A tyrosine, with a ring to pack against and a hydroxyl to hydrogen-bond with, stood out among the strand residues of this site on a DUF2116 family Zn-ribbon domain-containing protein from Bacteroidota.

Target sequence: MAKLTYIYDRTCQYTGCGKELFGRSDKKYCNDACRNRANSKNRRKESWGEEKHIYEITRDLRRNRSIMKSTGAFLDQTKVVTRGWMLDRGYNFDYYTNILHTKKGDYFFCYEFGHMELENGKILVVMTDRYLEINIRAHDNPPNP

Starting minibinder, 63 residues: QSPIEQFKDIFAQFQAANGGKGSRALIRQGRKKLQYIFENDPDNKEARRLHEEFLKFALETLQ

The two are predicted to dock like this:
């Protein structure tokens, strides 16, 4: 689908403004403030592009964690769900923070929540206290919003 | 007896229970002891090492 773009119209090129321009035909912004804001926005887009993979992987890890948390898994209480249940919620099995190898199988963790695949399409979900020391420090020094 | 030695005693009892009766209570006791240790010494390397072993054993026994 083709999108209309405003090239060479007589409006300010800062999308947050868009006021009609008067004067010289080569004028792109109504004032220096609009030019500075447009340039700052472009720098943010370029920087974000250079770190896009970090953002996307972090987002997926957080989503995976949230999905496992929603099962109700707790320190000494495991939960069983299906692989389909996790996929339906957008779980991304490609990303995890660490693996814990045990005699019964491998646990794939997204932070404190982890899962181990079982037979017949079932998945065991667990929660550990592996970041206890960090959480204690956070209580002593409340995090910024 | 130091808090680390107290934790080691709890861990030994947990290992002996090996998923039997009292194992879940021992997990809770161990966690409380580790919390106390980290509140007073958050950079305690021995406590961190013991914590990882404790969690691994718990995952192997309570599934």
């Amino acid at each position: 689908m083709a999108k209309l773009t405003y090239i060479y119209d007589r409006t300010c090129q800062y999308t947050g403004c868009g006021k009609e321009l008067f004067g010289r035909s080569d004028k792109k912004y109504c004032n220096d403030a609009c030019r500075n804001r447009a340039n700052s926005k472009n720098r943010r887009k370029e920087s974000w592009g250079e770190e896009k993979h970090i953002y996307e992987i972090t987002r997926d890890l957080r989503r995976n964690r949230s999905i496992m948390k929603s099962t109700g898994a707790f320190l000494d209480q495991t939960k069983v769900v299906t692989r389909g249940w996790m996929l339906d919620r957008g779980y991304n099995f490609d990303y995890y923070t660490n693996i814990l190898h045990t005699k019964k199988g491998d646990y794939f963790f997204c932070y404190e929540f982890g899962h181990m695949e079982l037979e017949n399409g079932k998945i065991l979900v667990v929660m550990t206290d592996r970041y206890l020391e960090i959480n204690i420090r956070a209580h002593d020094n409340p995090p910024n919003p | 007896q130091s808090p680390i030695e107290q934790f080691k005693d709890i861990f030994a009892q947990f290992q002996a229970a090996n998923g039997g009766k009292g194992s879940r209570a021992l997990i809770r006791q161990g966690r409380k002891k580790l919390q106390y240790i980290f509140e007073n010494d958050p950079d305690n390397k021995e406590a961190r090492r013991l914590h990882e072993e404790f969690l691994k054993f718990a995952l192997e026994t309570l599934q």

That tyrosine, the target's Tyr107, met the end of the binder's third helix, while the second helix faced loop aspartates and a target helix. Binding was never measured; all structures and outcomes here were computed predictions.

The first candidate changed the binder's arginine 31 to lysine and leucine 59 to methionine. On the target, Arg31 had touched Leu75 and formed a salt bridge with Asp129, and Leu59 had rested against Leu100, Tyr107, Val126 and Thr128. Predicted affinity stood below that of the starting design, which remained the baseline. No reliable complex emerged, and neither substitution could be singled out.

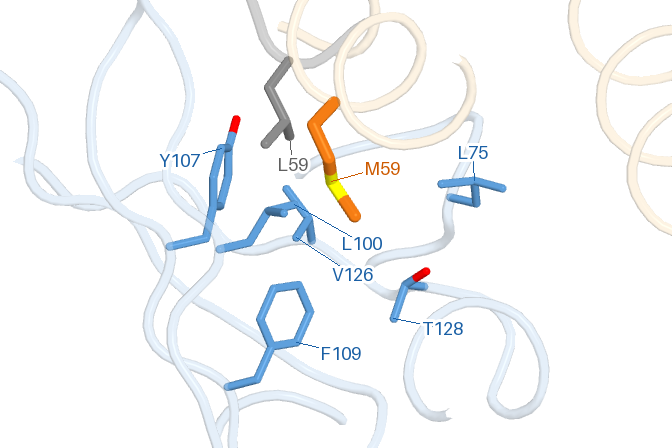
Leucine 59 to methionine, old side chain gray and new orange, with target residues including Leu100, Tyr107 and Val126 in blue. The close-ups each come from a single predicted structure, whose polar contacts are dashed; the text counts only contacts that most of the models share.

The same two residues, with the same contacts, were next changed differently: arginine 31 to methionine and leucine 59 to serine. The computed verdict for binding was impairment. The binder's placement was uncertain; losing either the charge or the nonpolar bulk could have been responsible.

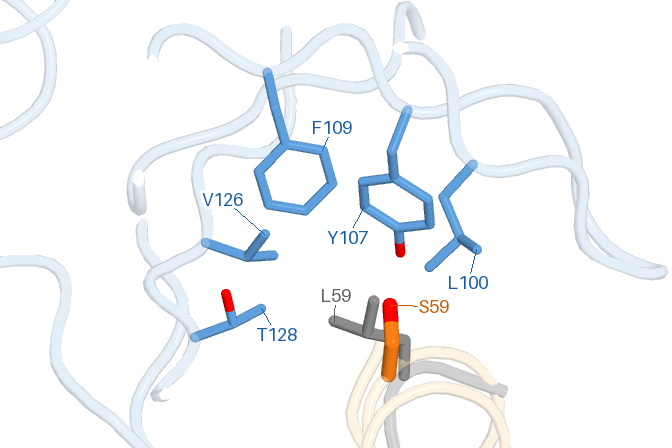
Leucine 59 to serine, overlaid on the baseline pose near target Tyr107, Phe109 and Val126.

Phenylalanine 14 to leucine came with histidine 51 to arginine. Phe14, in the first helix, had no lasting target contact; His51, in the third, had hydrogen-bonded to the backbone of target Asp129 and touched Arg130 and Leu132. Binding-wise, the candidate was predicted to be improved, and it became the baseline. Arg51 bonded to the backbones of Asp129 and Arg130 and formed a salt bridge with target Glu133, while Leu14 made no consistent contact. The new charge pair was a plausible cause, although the substitutions were not tested separately.

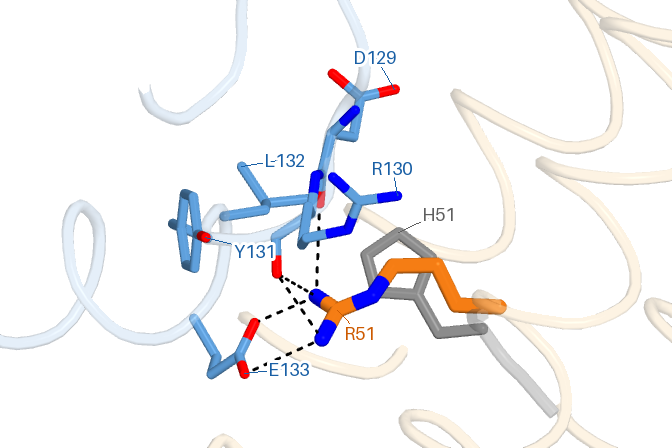
Histidine 51 to arginine, with target Asp129, Arg130 and Glu133.

Arginine 31 to methionine was then paired with proline 42 to glycine. Arg31 by now bridged target Asp76 and Asp129, and Pro42, in a binder loop, grazed target Glu133 and Arg137. According to the prediction, the pair made the binder much worse at holding the target. No dependable arrangement was found; lost salt bridges or a looser loop might have explained it.

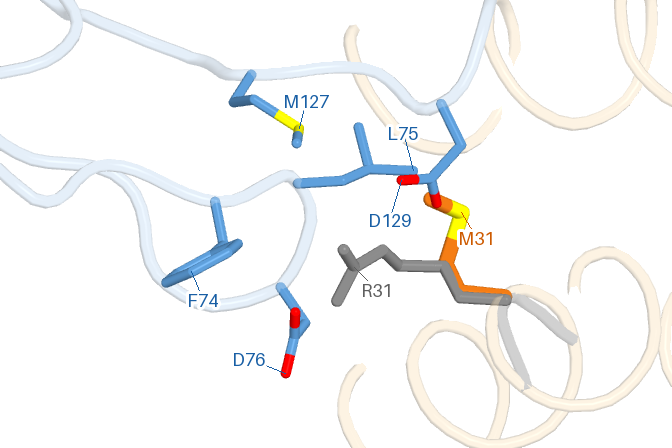
Arginine 31 to methionine, overlaid on the baseline pose near target Leu75, Asp76 and Asp129.

Another candidate combined arginine 28 to glutamate with glutamine 63 to methionine. Arg28, in the second helix, had paired with target Asp76, and the terminal Gln63 had touched target Lys104 and Met116. Modelled affinity stood far below the baseline's. Contacts could not be assigned, but repulsion between Glu28 and Asp76 was one possible cause.

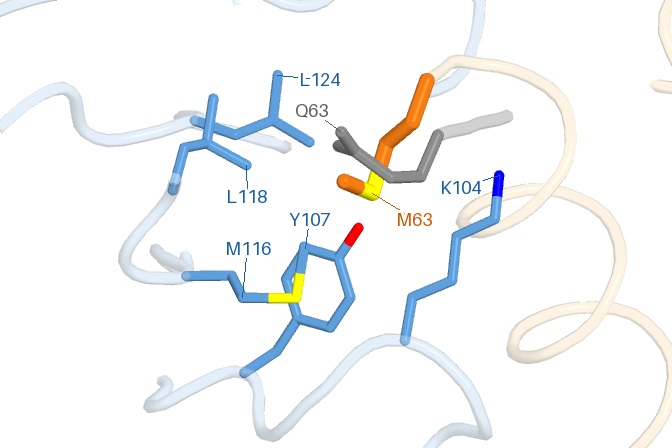
Glutamine 63 to methionine, with target Lys104, Tyr107 and Met116.

Arginine 51 to serine and leucine 55 to glutamine both altered the third helix, where Arg51 had engaged target Asp129, Arg130 and Glu133, and Leu55 had lain against target Leu75 and Thr128. The predicted verdict was severe impairment. The complex was poorly defined, perhaps because a charge pair and a nonpolar contact went together.

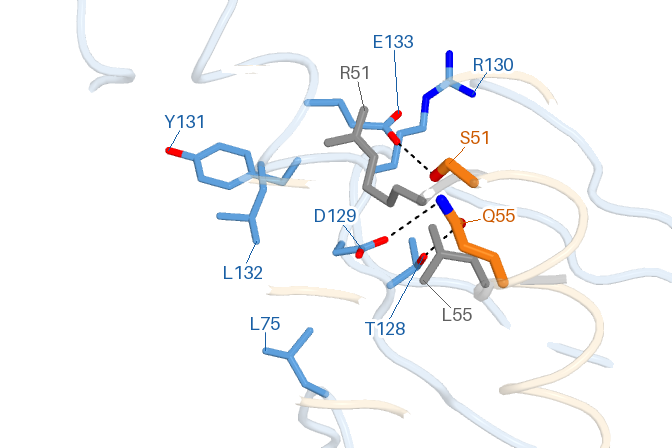
Leucine 55 to glutamine and arginine 51 to serine, with target Leu75, Thr128, Arg130 and Glu133.

Proline 42 to histidine changed only the loop residue that brushed target Glu133 and Arg137. In computed binding, this candidate was impaired, with no settled placement. Such faint contacts did not explain the loss; proline's rigid ring may have shaped the loop.

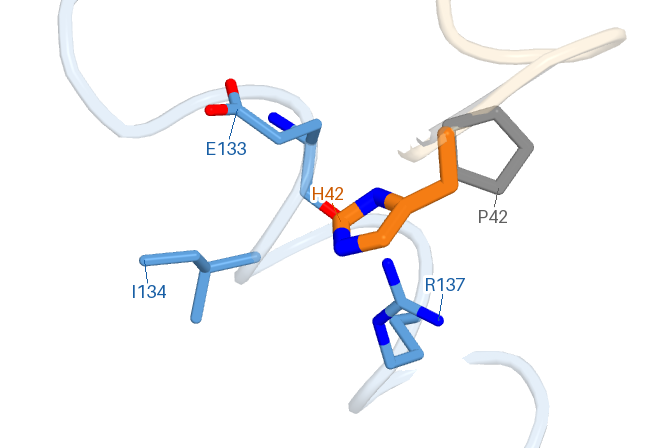
Proline 42 to histidine, overlaid on the baseline pose near target Glu133 and Arg137.

Leucine 59 to phenylalanine replaced a side chain that in this baseline sat against target Leu75, Tyr107 and Val126. By the prediction, it left the binder far less able to hold the target. No trustworthy complex resulted, and the rigid ring may have been too bulky for the space.

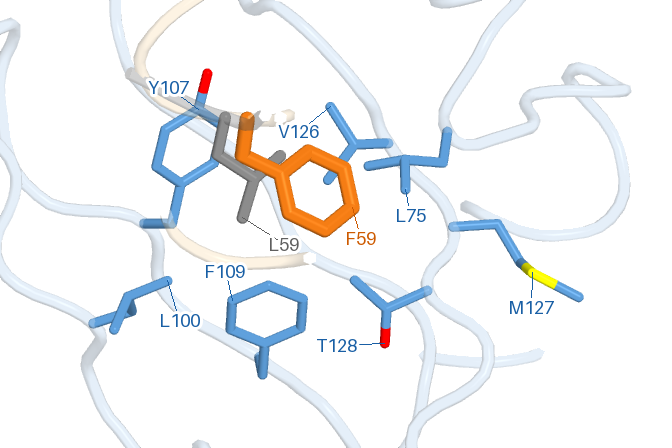
Leucine 59 to phenylalanine, overlaid on the baseline pose near target Leu75, Tyr107 and Val126.

Leucine 59 to methionine was tried alone against those same target residues. Expected affinity stood far below that of the baseline, and the binding geometry was unresolved. Methionine is nonpolar and near leucine in size, so leucine's branched, less flexible shape probably mattered.

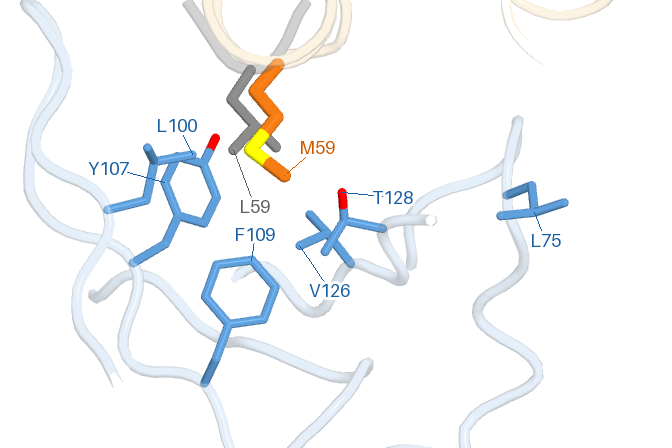
Leucine 59 to methionine, with target Leu75, Tyr107, Phe109 and Val126.

Arginine 28 to lysine, at the partner of target Asp76, accompanied proline 42 to glutamine, beside target Glu133 and Arg137. The modelled verdict for binding was impairment, without a credible complex. Lysine kept the charge, so arginine's broader hydrogen-bonding group or proline's stiffness may have been missed.

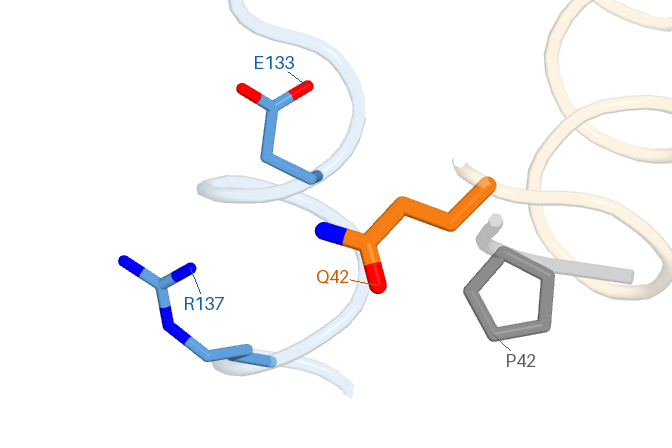
Proline 42 to glutamine, with target Glu133 and Arg137.

Leucine 59 to isoleucine offered an isomer to target Leu75, Tyr107 and Val126. Binding-wise, the candidate was predicted to be greatly impaired. Its contacts were uncertain, but branching nearer the backbone plausibly suited both the packing and the helix less well.

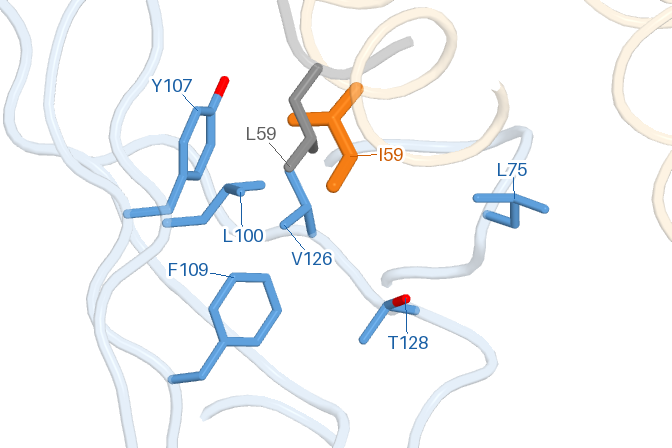
Leucine 59 to isoleucine, with target Tyr107, Phe109 and Val126.

Glutamate 52 to aspartate was combined with leucine 59 to valine. Glu52, in the third helix, had formed a salt bridge with target Arg130, while Leu59 occupied the patch around Tyr107. According to the prediction, the binder became much worse at holding the target. It found no clear position, and either shortened side chain might have failed to reach its partner.

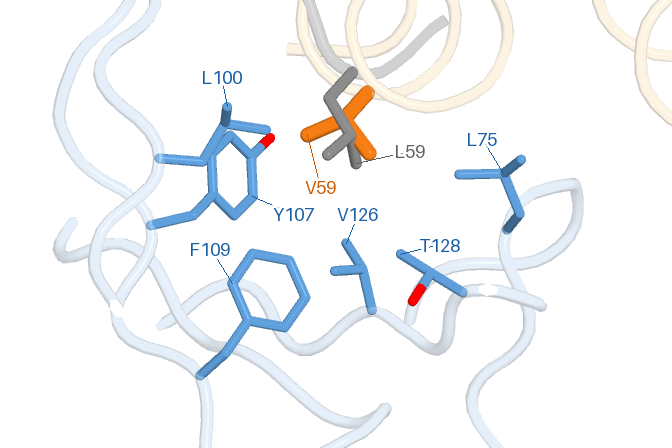
Leucine 59 to valine, overlaid on the baseline pose near target Leu75, Tyr107 and Val126.

Glutamate 60 to aspartate shortened a third-helix residue that had leaned on target Thr102. Predicted affinity stood far above the baseline's, and the substitution was carried forward. Asp60 hydrogen-bonded to target Thr102 and Tyr107 and to the backbones of Lys103 and Lys104. The shorter side chain apparently set its carboxylate where the hydroxyls and loop amides could converge on it. Nearby, the binder's Leu59 gained packing against target Phe109 and Thr128, although its Arg28 lost the salt bridge to Asp76.

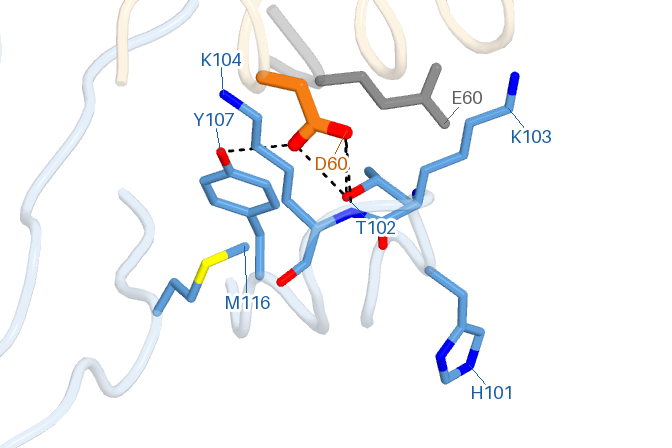
Glutamate 60 to aspartate, with target Thr102, Lys103, Lys104 and Tyr107.

Arginine 48 to glutamine neutralized a third-helix residue that had paired with target Glu133 but also lay near the like charge of target Arg137. The computed verdict was severe impairment. Gln48 only skimmed Arg137, and the binder's Phe38 also lost contact with Glu133. The attraction to Glu133 seemingly outweighed any repulsion, and salt bridges regained along the second helix did not compensate.

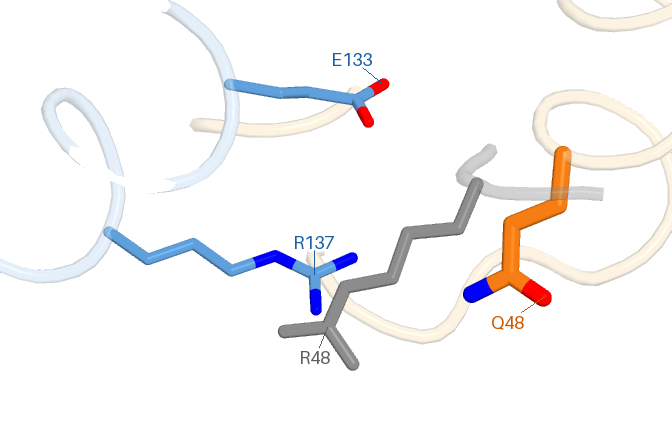
Arginine 48 to glutamine, with target Glu133 and Arg137.

Lysine 56 to phenylalanine changed a third-helix residue lying across target Leu100 and Thr102. In modelled binding, this candidate was heavily impaired and could not be placed reliably. A slender, flexible chain may have fitted against the strand where a ring could not.

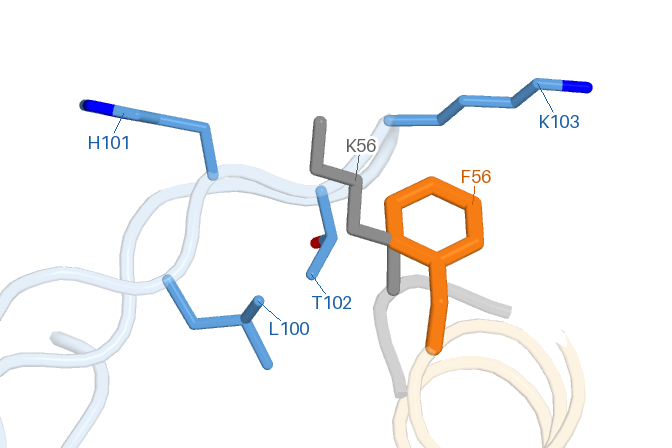
Lysine 56 to phenylalanine, with target Leu100 and Thr102.

Arginine 51 to glutamine replaced the side chain that rested on target Arg130 and paired with Glu133. The prediction had the binder holding the target far less well. Gln51 made only glancing contact with Arg130 and had no salt bridge, suggesting that this position needed reach and positive charge beyond mere polarity.

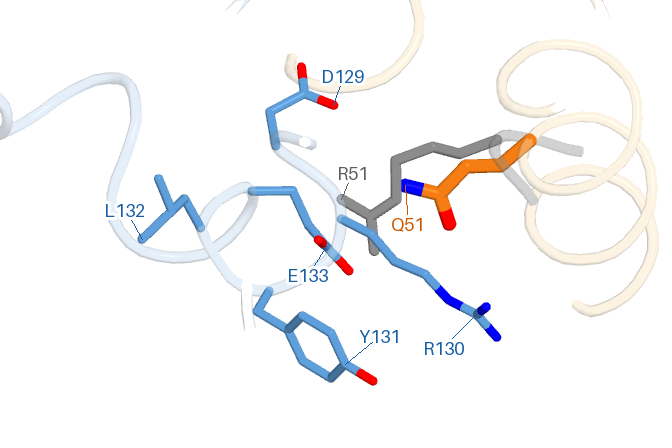
Arginine 51 to glutamine, with target Arg130 and Glu133.

Aspartate 60 to valine changed the residue bonded to target Thr102, Tyr107 and the loop between them. Expected affinity stood far below that of the baseline. No convincing complex formed, probably because valine's side chain could accept no hydrogen bonds.

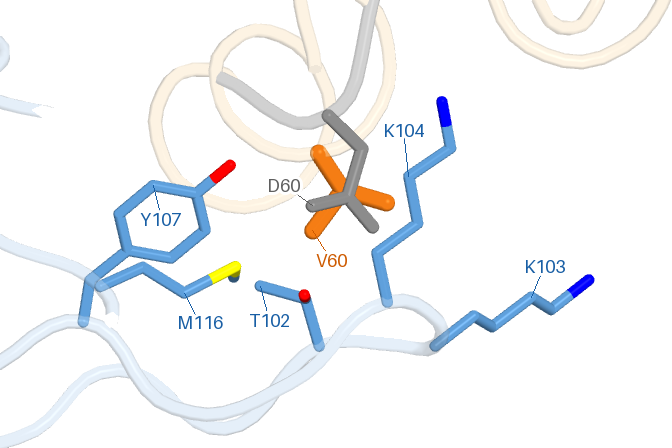
Aspartate 60 to valine, overlaid on the baseline pose near target Thr102, Lys104 and Tyr107.

Glutamine 63 to asparagine shortened the terminal residue, which had hydrogen-bonded to target Lys104 and packed against it and Leu124. The predicted verdict for binding was improvement, and the substitution was kept. Asn63 retained that packing, bonded to Lys104 through its own backbone and added a hydrogen bond to Tyr107. The shorter amide likely lined up better with the tyrosine hydroxyl.

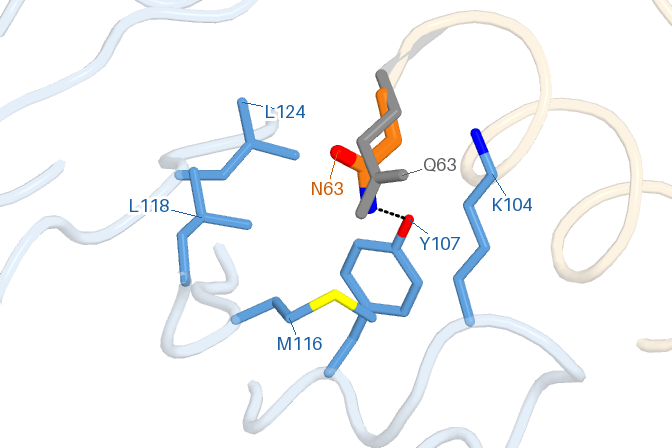
Glutamine 63 to asparagine, with target Lys104, Tyr107 and Leu124.

That candidate was the best overall, predicted to bind far better than the start and modelled with a confident interface. It carried phenylalanine 14 to leucine, histidine 51 to arginine, glutamate 60 to aspartate and glutamine 63 to asparagine.

Final sequence: QSPIEQFKDIFAQLQAANGGKGSRALIRQGRKKLQYIFENDPDNKEARRLREEFLKFALDTLN

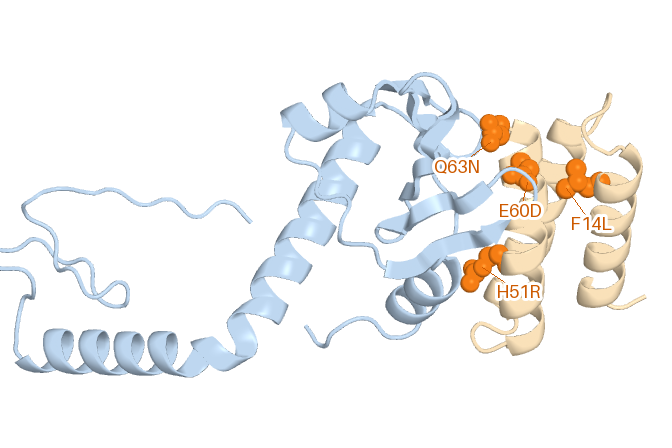
The whole final complex, target pale blue and binder pale orange, with side chains that differ from the start as orange spheres.

The predictions favored a binder that surrounded the target's Tyr107 with closely fitted side chains: leucine at 59 for the nonpolar strand surface, aspartate at 60 for the hydroxyls and loop backbone, and asparagine at 63. They also favored arginines at 48 and 51, both paired with target Glu133, along with lysine at 56 and proline at 42. The binder's Arg28 and Arg31, facing target Asp76, and its Glu52 and Leu55 seemed worth keeping, though each was only changed alongside another residue. The substitutions to avoid, on these predictions, were those that neutralized the arginines facing Glu133, put an aromatic ring at 56, made 60 nonpolar, or exchanged Leu59 for even a close relative.